# Side-chain swaps in a minibinder against G-type lysozyme inhibitor

The target was the G-type lysozyme inhibitor from Pseudomonadota.

Target sequence: MKPSAFLCAALLFAGLGSLHAEGVRKAIQFPKGQSSATLAASVVRGETDRYDITANAGQTMTVSISSKEENAAFTIYQPGYKSVVDDGVPTITGPTLAGAGEGEDAMKWEGPLPASGKYLIEVGGTRGSASYKLTVTIK

Starting binder sequence: VKIYLIDSSGKTIDSPLENLDVKPGSEVTISKSLRKTKKGRRAIYRIVVGDQIIVVESEPTKDKKELKENMKEAEKEAEKIKKEILKKLQ

Here is the predicted structure of the unmutated complex.
Amino acid sequence: MKPSAFLCAALLFAGLGSLHAEGVRKAIQFPKGQSSATLAASVVRGETDRYDITANAGQTMTVSISSKEENAAFTIYQPGYKSVVDDGVPTITGPTLAGAGEGEDAMKWEGPLPASGKYLIEVGGTRGSASYKLTVTIK
Amino acid sequence: VKIYLIDSSGKTIDSPLENLDVKPGSEVTISKSLRKTKKGRRAIYRIVVGDQIIVVESEPTKDKKELKENMKEAEKEAEKIKKEILKKLQ
Repeated sequence: MKPSAFLCAALLFAGLGSLHAEGVRKAIQFPKGQSSATLAASVVRGETDRYDITANAGQTMTVSISSKEENAAFTIYQPGYKSVVDDGVPTITGPTLAGAGEGEDAMKWEGPLPASGKYLIEVGGTRGSASYKLTVTIK
Repeated sequence: VKIYLIDSSGKTIDSPLENLDVKPGSEVTISKSLRKTKKGRRAIYRIVVGDQIIVVESEPTKDKKELKENMKEAEKEAEKIKKEILKKLQ
């Protein structure tokens, strides 16, 4: 039996000062024989949820996100993106997919993939906190 | 600077200090993040009070010097709000 993550979380709380809040980080993998995955999650304003997905150049990817208040959106980074610390805050930098760039608040994207490798889908709230469903399809 | 409350149900409410439910024994923490927008980057300060969050957002800018100035302004507002909340907890 493995120790629960809850015990580790409890030990990290100590009434310390400001903490950086971070969202989910998860790799998307399709079940065998399938080309789509849907997930549901929540993200607090200012945090981002980050999803990796590996794909090949020339495949068509479709990404859509829905939320009750239409207040969740994504950015898609191409392979080769980097995680850097800017002004004390971890950020992602690198080229994005046209139509799903930084600050564009994309809720749908479809197109051929320009490169093979690991893409990053970064989800954040556009107003307040958001509960969302994210669907990714690669064919 | 934009200031609002996210209540315990996740609803966004204006006039955060008027609508914040301050319960005895509540812990208060502040955290910071940065968001990229069409108008540049903005800082987002979160003042967490139990299951409620007061959000203070800086004005967005593409200029690094202005970003630091906008961040200082937002941080000052967030610290002021934190002090008001701690005063209510006494």

All structures and effects on binding were computed, and none has been tested by experiment.

## Binder strands at the target's S129 and R45 loops

The first mutant, I6→T in binder strand 1, was predicted to be beneficial. I6 had only grazed target R45 and S129, whereas T6 hydrogen-bonded to the S129 backbone. Binder V55 also came to rest against target R45. A small polar side chain probably suited the exposed loop backbone better than a hydrocarbon did. This mutant became the current lead.

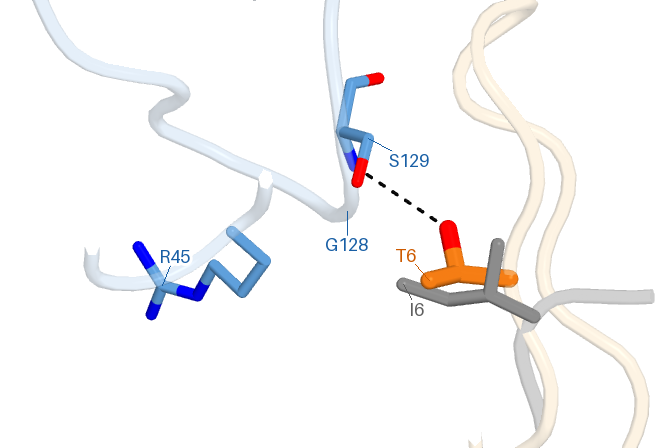
The I6→T swap, with the old side chain in gray, the new one in orange and target R45, G128 and S129 in blue. Here and below, any dashes link polar atoms that lie close in one sampled model; the text counts only contacts that most of the models share.

Pairing I44→M with R46→Q in strand 3 was predicted to be deleterious, and neither swap was kept. I44 had packed against target R45 and G46, which methionine hardly reached. R46 had lain against target V44 and E47, with a salt bridge to E47 and a hydrogen bond to the R45 backbone; glutamine merely leaned on R45. The binder shifted, gaining salt bridges to target E102 and E122 while its V55 and E57 lost hold of target R45. The cost could not be assigned to either swap alone.

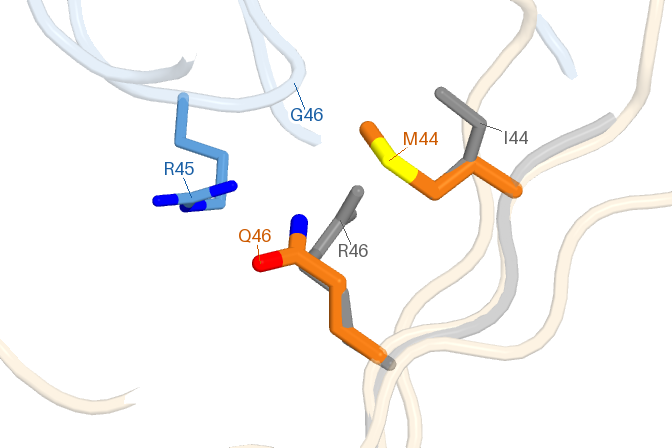
I44→M and R46→Q beside target R45 and G46, with the old binder superposed on the new pose.

In strand 2, R35→Y had a beneficial predicted effect. The arginine had placed its positive charge close to target R45. Tyrosine retained the packing on target G46 and the hydrogen bond to the G125 backbone, and also lay against R45 and G124. Its neutral ring probably relieved repulsion while offering a flat face to these glycine-containing surfaces. Y35 was carried forward.

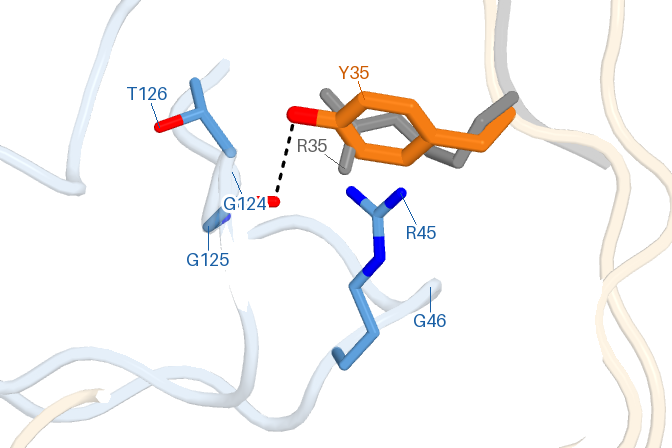
R35→Y among target R45, G46, G124, G125 and T126.

## Nonpolar contacts at target V89 and V44

L34→M, also in strand 2, was predicted to be strongly deleterious. Leucine had fitted against target D86 and V89, but methionine held only V89, and the neighboring binder Y35 lost its packing on target G46. Branched leucine may have filled this site better than a flexible, linear chain of similar hydrophobicity. The current lead kept L34.

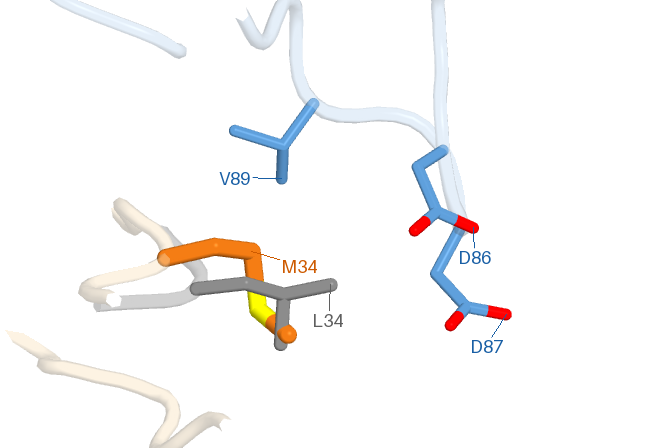
L34→M next to target D86, D87 and V89.

The prediction for I53→G in strand 4 was deleterious, so the swap was dropped. Isoleucine had covered target V44, whereas glycine made no lasting contact. Binder R46 settled against that valine but lost its hydrogen bond to the target R45 backbone and its salt bridge to E47. Besides removing a hydrophobic contact, glycine may have loosened the strand.

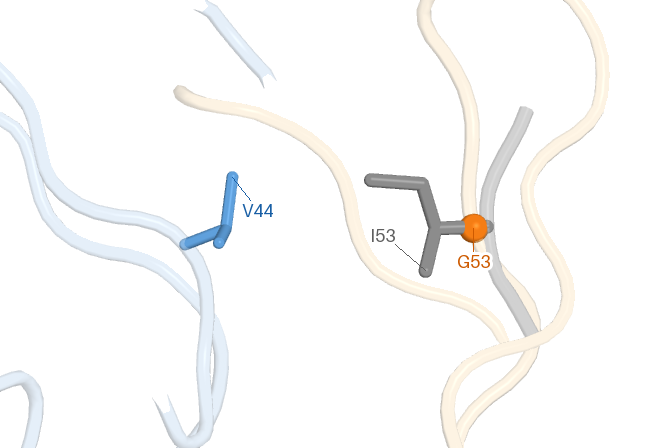
I53→G opposite target V44.

## Strand 3 and target E47

The mutant combining K38→N in a loop with R46→W in strand 3 was predicted to be strongly deleterious. K38 had only brushed target G103, while R46 had bonded to the target R45 backbone and paired with E47. The mutant could not be placed reliably on the target, leaving no new contacts to interpret. The bulk of tryptophan was a plausible but unisolated cause, and both swaps were discarded.

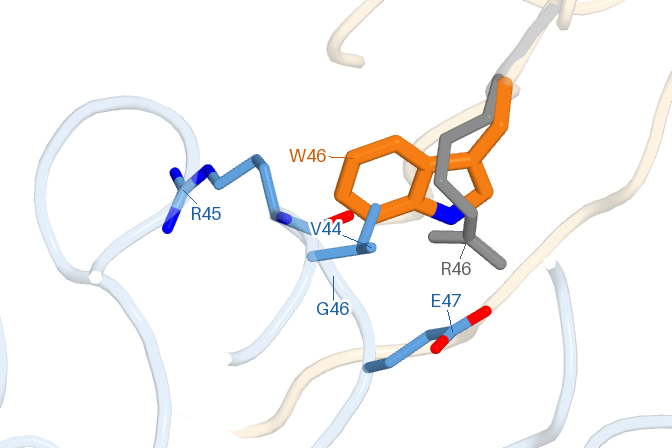
R46→W near target V44, R45, G46 and E47, with the mutant superposed on the earlier design's pose.

Together, R46→Q and V48→Y in strand 3 were predicted to be strongly beneficial. Glutamine gave up the salt bridge to target E47 but preserved the hydrogen bond to the R45 backbone. Where V48 had made no stable contact, tyrosine reached target H20 and hydrogen-bonded to E47. That added reach offered a likely explanation, although neither swap was tried alone. Both entered the current lead.

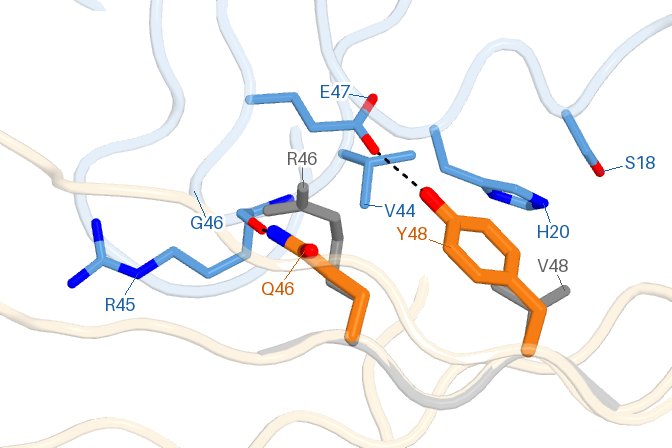
R46→Q and V48→Y near target H20, R45 and E47, with the old binder superposed on the new pose.

## The site between target Y77 and E102

K36→R in strand 2 was predicted to be deleterious. Arginine reproduced the lysine's hydrogen bonds to target Y77 and the I92 backbone, as well as its packing and salt bridge with E102. Elsewhere, binder T6 gained a hydrogen bond to target S129, and binder Y35 lost its packing against target R45. These mixed changes did not clearly explain the outcome. Lysine stayed.

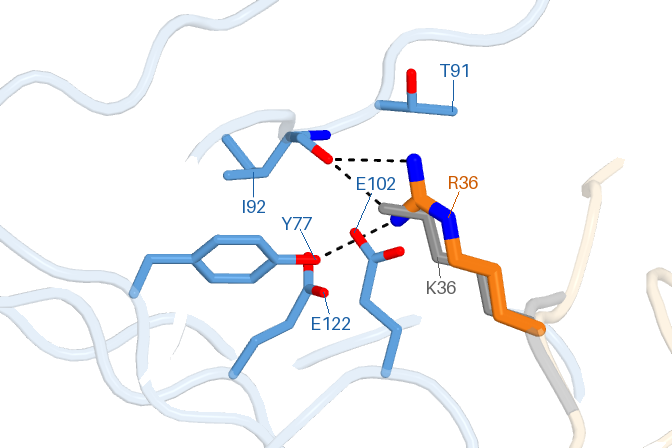
K36→R among target Y77, T91, I92, E102 and E122.

## Binder loops and strand 3

For the loop swap T12→F, the predicted effect was strongly deleterious. Threonine had made only glancing contact with target G128, and with phenylalanine no dependable binding arrangement emerged. A large ring may have crowded the target loop or distorted the binder's own, but there were no contacts to confirm either idea. T12 was retained.

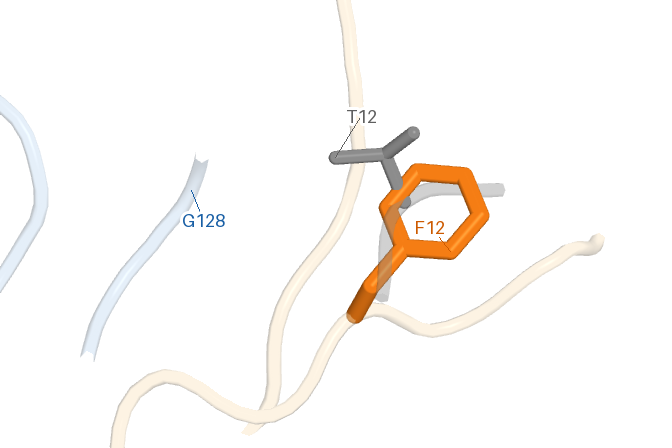
T12→F beside target G128, with the mutant superposed on the earlier design's pose.

A mutant carrying S9→R in a loop and Y48→L in strand 3 was predicted to be strongly deleterious. S9 had lightly touched target E69 and S129, and arginine skimmed only S129. Leucine lost both the tyrosine's packing on target H20 and its hydrogen bond to E47, and the binder changed position. This was consistent with a need for a long, polar aromatic at position 48, though R9 may have shared the blame. Neither swap was adopted.

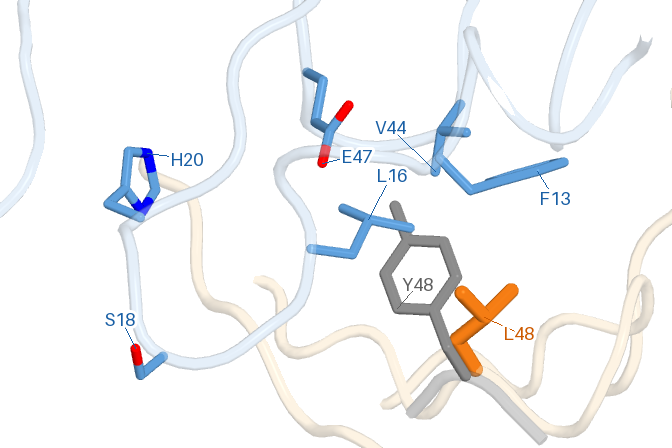
Y48→L with nearby target residues, including H20, V44 and E47.

The loop swap K38→R, combined with R42→M in strand 3, gave a deleterious prediction. Residue 38 stayed peripheral, with arginine grazing target E104 as well as the G103 that lysine had brushed. Methionine removed the positive charge that binder R42 had held near target R45, but scarcely touched that residue. Neither swap created a firm contact, and the current lead was unchanged.

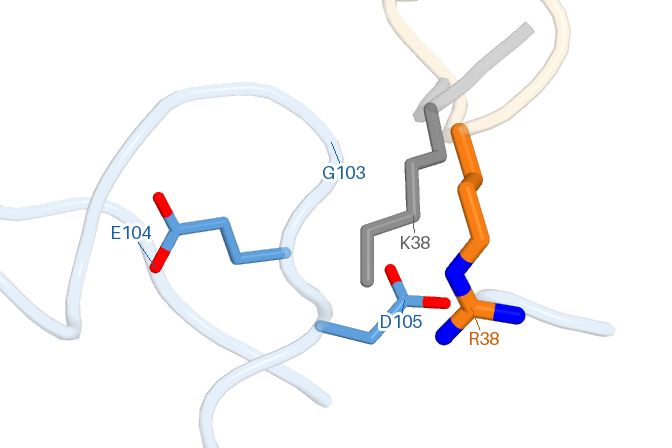
K38→R near target G103, E104 and D105.

On its own, R42→L in strand 3 was predicted to be deleterious. Like methionine, leucine removed the like-charge pairing with target R45 and left only a faint contact. The contacts did not explain why this was costly; arginine may have supported the binder's own structure or its overall charge. R42 remained in place.

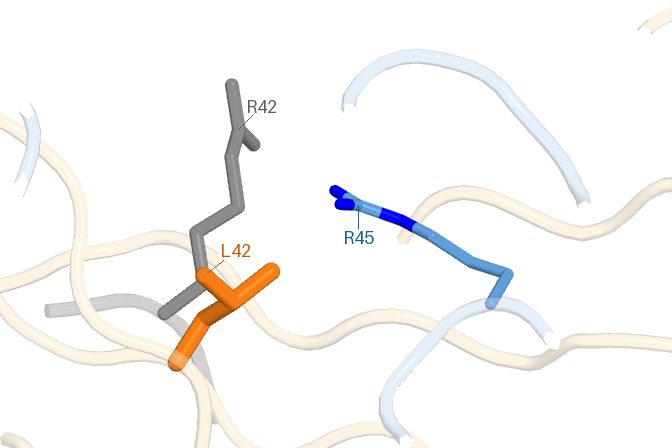
R42→L opposite target R45.

## Strands 1 and 2 along the target's loop backbones

S33→K in strand 2 was predicted to be deleterious and was not kept. Serine had both packed against target G46 and hydrogen-bonded to its backbone. Lysine kept the packing but traded the bond for contact and a salt bridge with target E47. Binder Y48 lost its own hydrogen bond to that glutamate, while binder Y4 gained contact with target G128. The new ion pair apparently did not repay the hydrogen bonds it displaced.

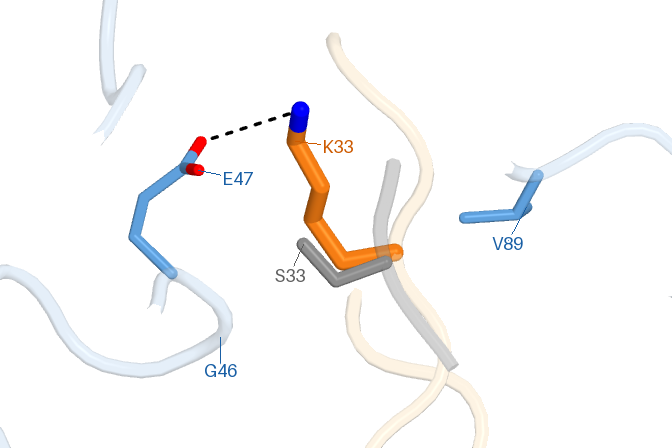
S33→K beside target G46, E47 and V89.

A beneficial effect was predicted for D7→H in strand 1. Both aspartate and histidine made only marginal contact with target S129, but the surrounding contacts changed. Binder Y4 settled against target G128, and binder T6 added packing and a further hydrogen bond to target S129. Binder S8 and G10 lost their backbone pairing with target S131 and S129, respectively. The gain therefore seemed indirect, perhaps arising from a reseating of the strand. H7 joined the current lead.

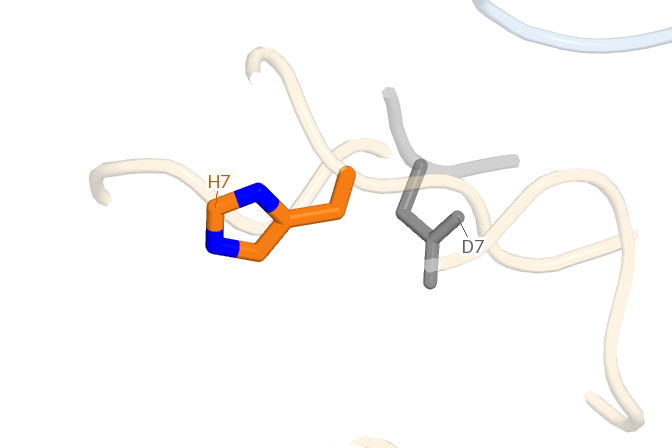
D7→H, with no target residue close enough to be drawn.

## Helix 1 and strand 2 at target D87

L67→N in helix 1 was predicted to be strongly deleterious. Leucine had only just reached target D87, and asparagine had no persistent partner on the target. Binder K32 gained a salt bridge to that aspartate, but binder T6 lost packing and a hydrogen bond at target S129, and the binder S8 backbone lost its bond to target S42. Such distant changes suggested that leucine helped hold the binder in shape. It was retained.

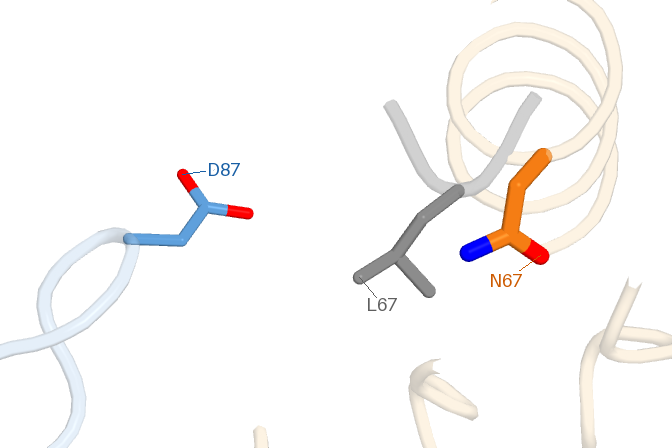
L67→N near target D87.

The predicted effect of K32→A in strand 2 was strongly deleterious. Lysine had paired backbone to backbone with target A21, hydrogen-bonded to the D87 backbone and rested on V89; alanine merely grazed A21 and V89. Binder S8 and G10 regained their backbone pairing, and binder K36 bonded to target T91, but binder Y4, T6 and S8 lost contacts with target G128, S129 and S42. Lysine probably supplied both a nonpolar stem and a hydrogen-bonding tip, which a methyl group could not replace. The current lead kept K32.

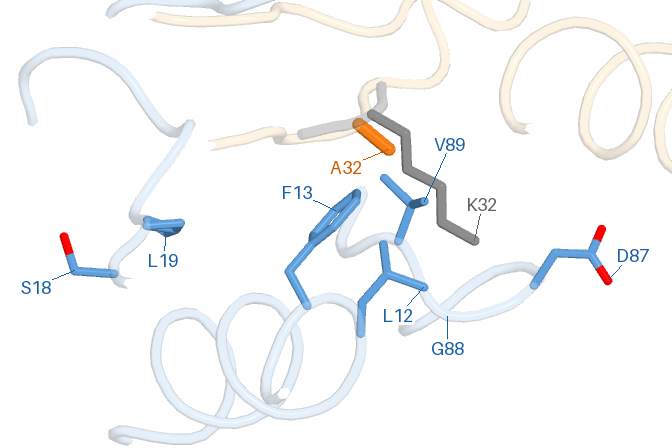
K32→A with nearby target residues, including L19, D87, G88 and V89.

## The interface as a whole

The best design carried I6→T, D7→H, R35→Y, R46→Q and V48→Y. Its interface was modeled with confidence, and together the swaps were predicted to be strongly beneficial relative to the start.

Final binder sequence: VKIYLTHSSGKTIDSPLENLDVKPGSEVTISKSLYKTKKGRRAIYQIYVGDQIIVVESEPTKDKKELKENMKEAEKEAEKIKKEILKKLQ

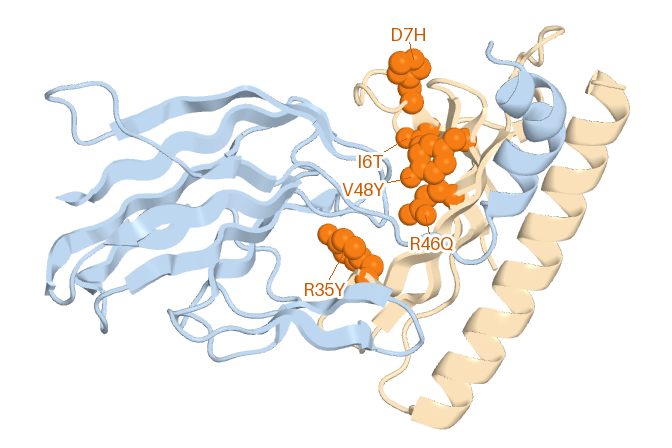
The final complex, with the target in pale blue, the binder in pale orange and side chains that differ from the start as orange spheres.

The predictions favored a binder that surrounded the target's V44–E47 loop with packing and neutral hydrogen bonds. On the binder, this meant a small hydroxyl at 33, tyrosine at 35 and a hydrophobic side chain at 53. Paired swaps also supported isoleucine at 44 and glutamine at 46 alongside tyrosine at 48. In strand 2, the models preferred lysine at 32 and leucine at 34 against the target's D86–V89 stretch, and lysine at 36 between target Y77 and E102. Near target S129, they favored threonine at 6 and, apparently indirectly, histidine at 7.

The predictions argued against a bulky ring at binder position 12, truncation at 32 or 53, asparagine in place of L67 and a hydrophobic replacement for R42. Even the conservative swaps at 34 and 36 were disfavored, and neither adding a salt bridge nor removing a like charge guaranteed a predicted gain.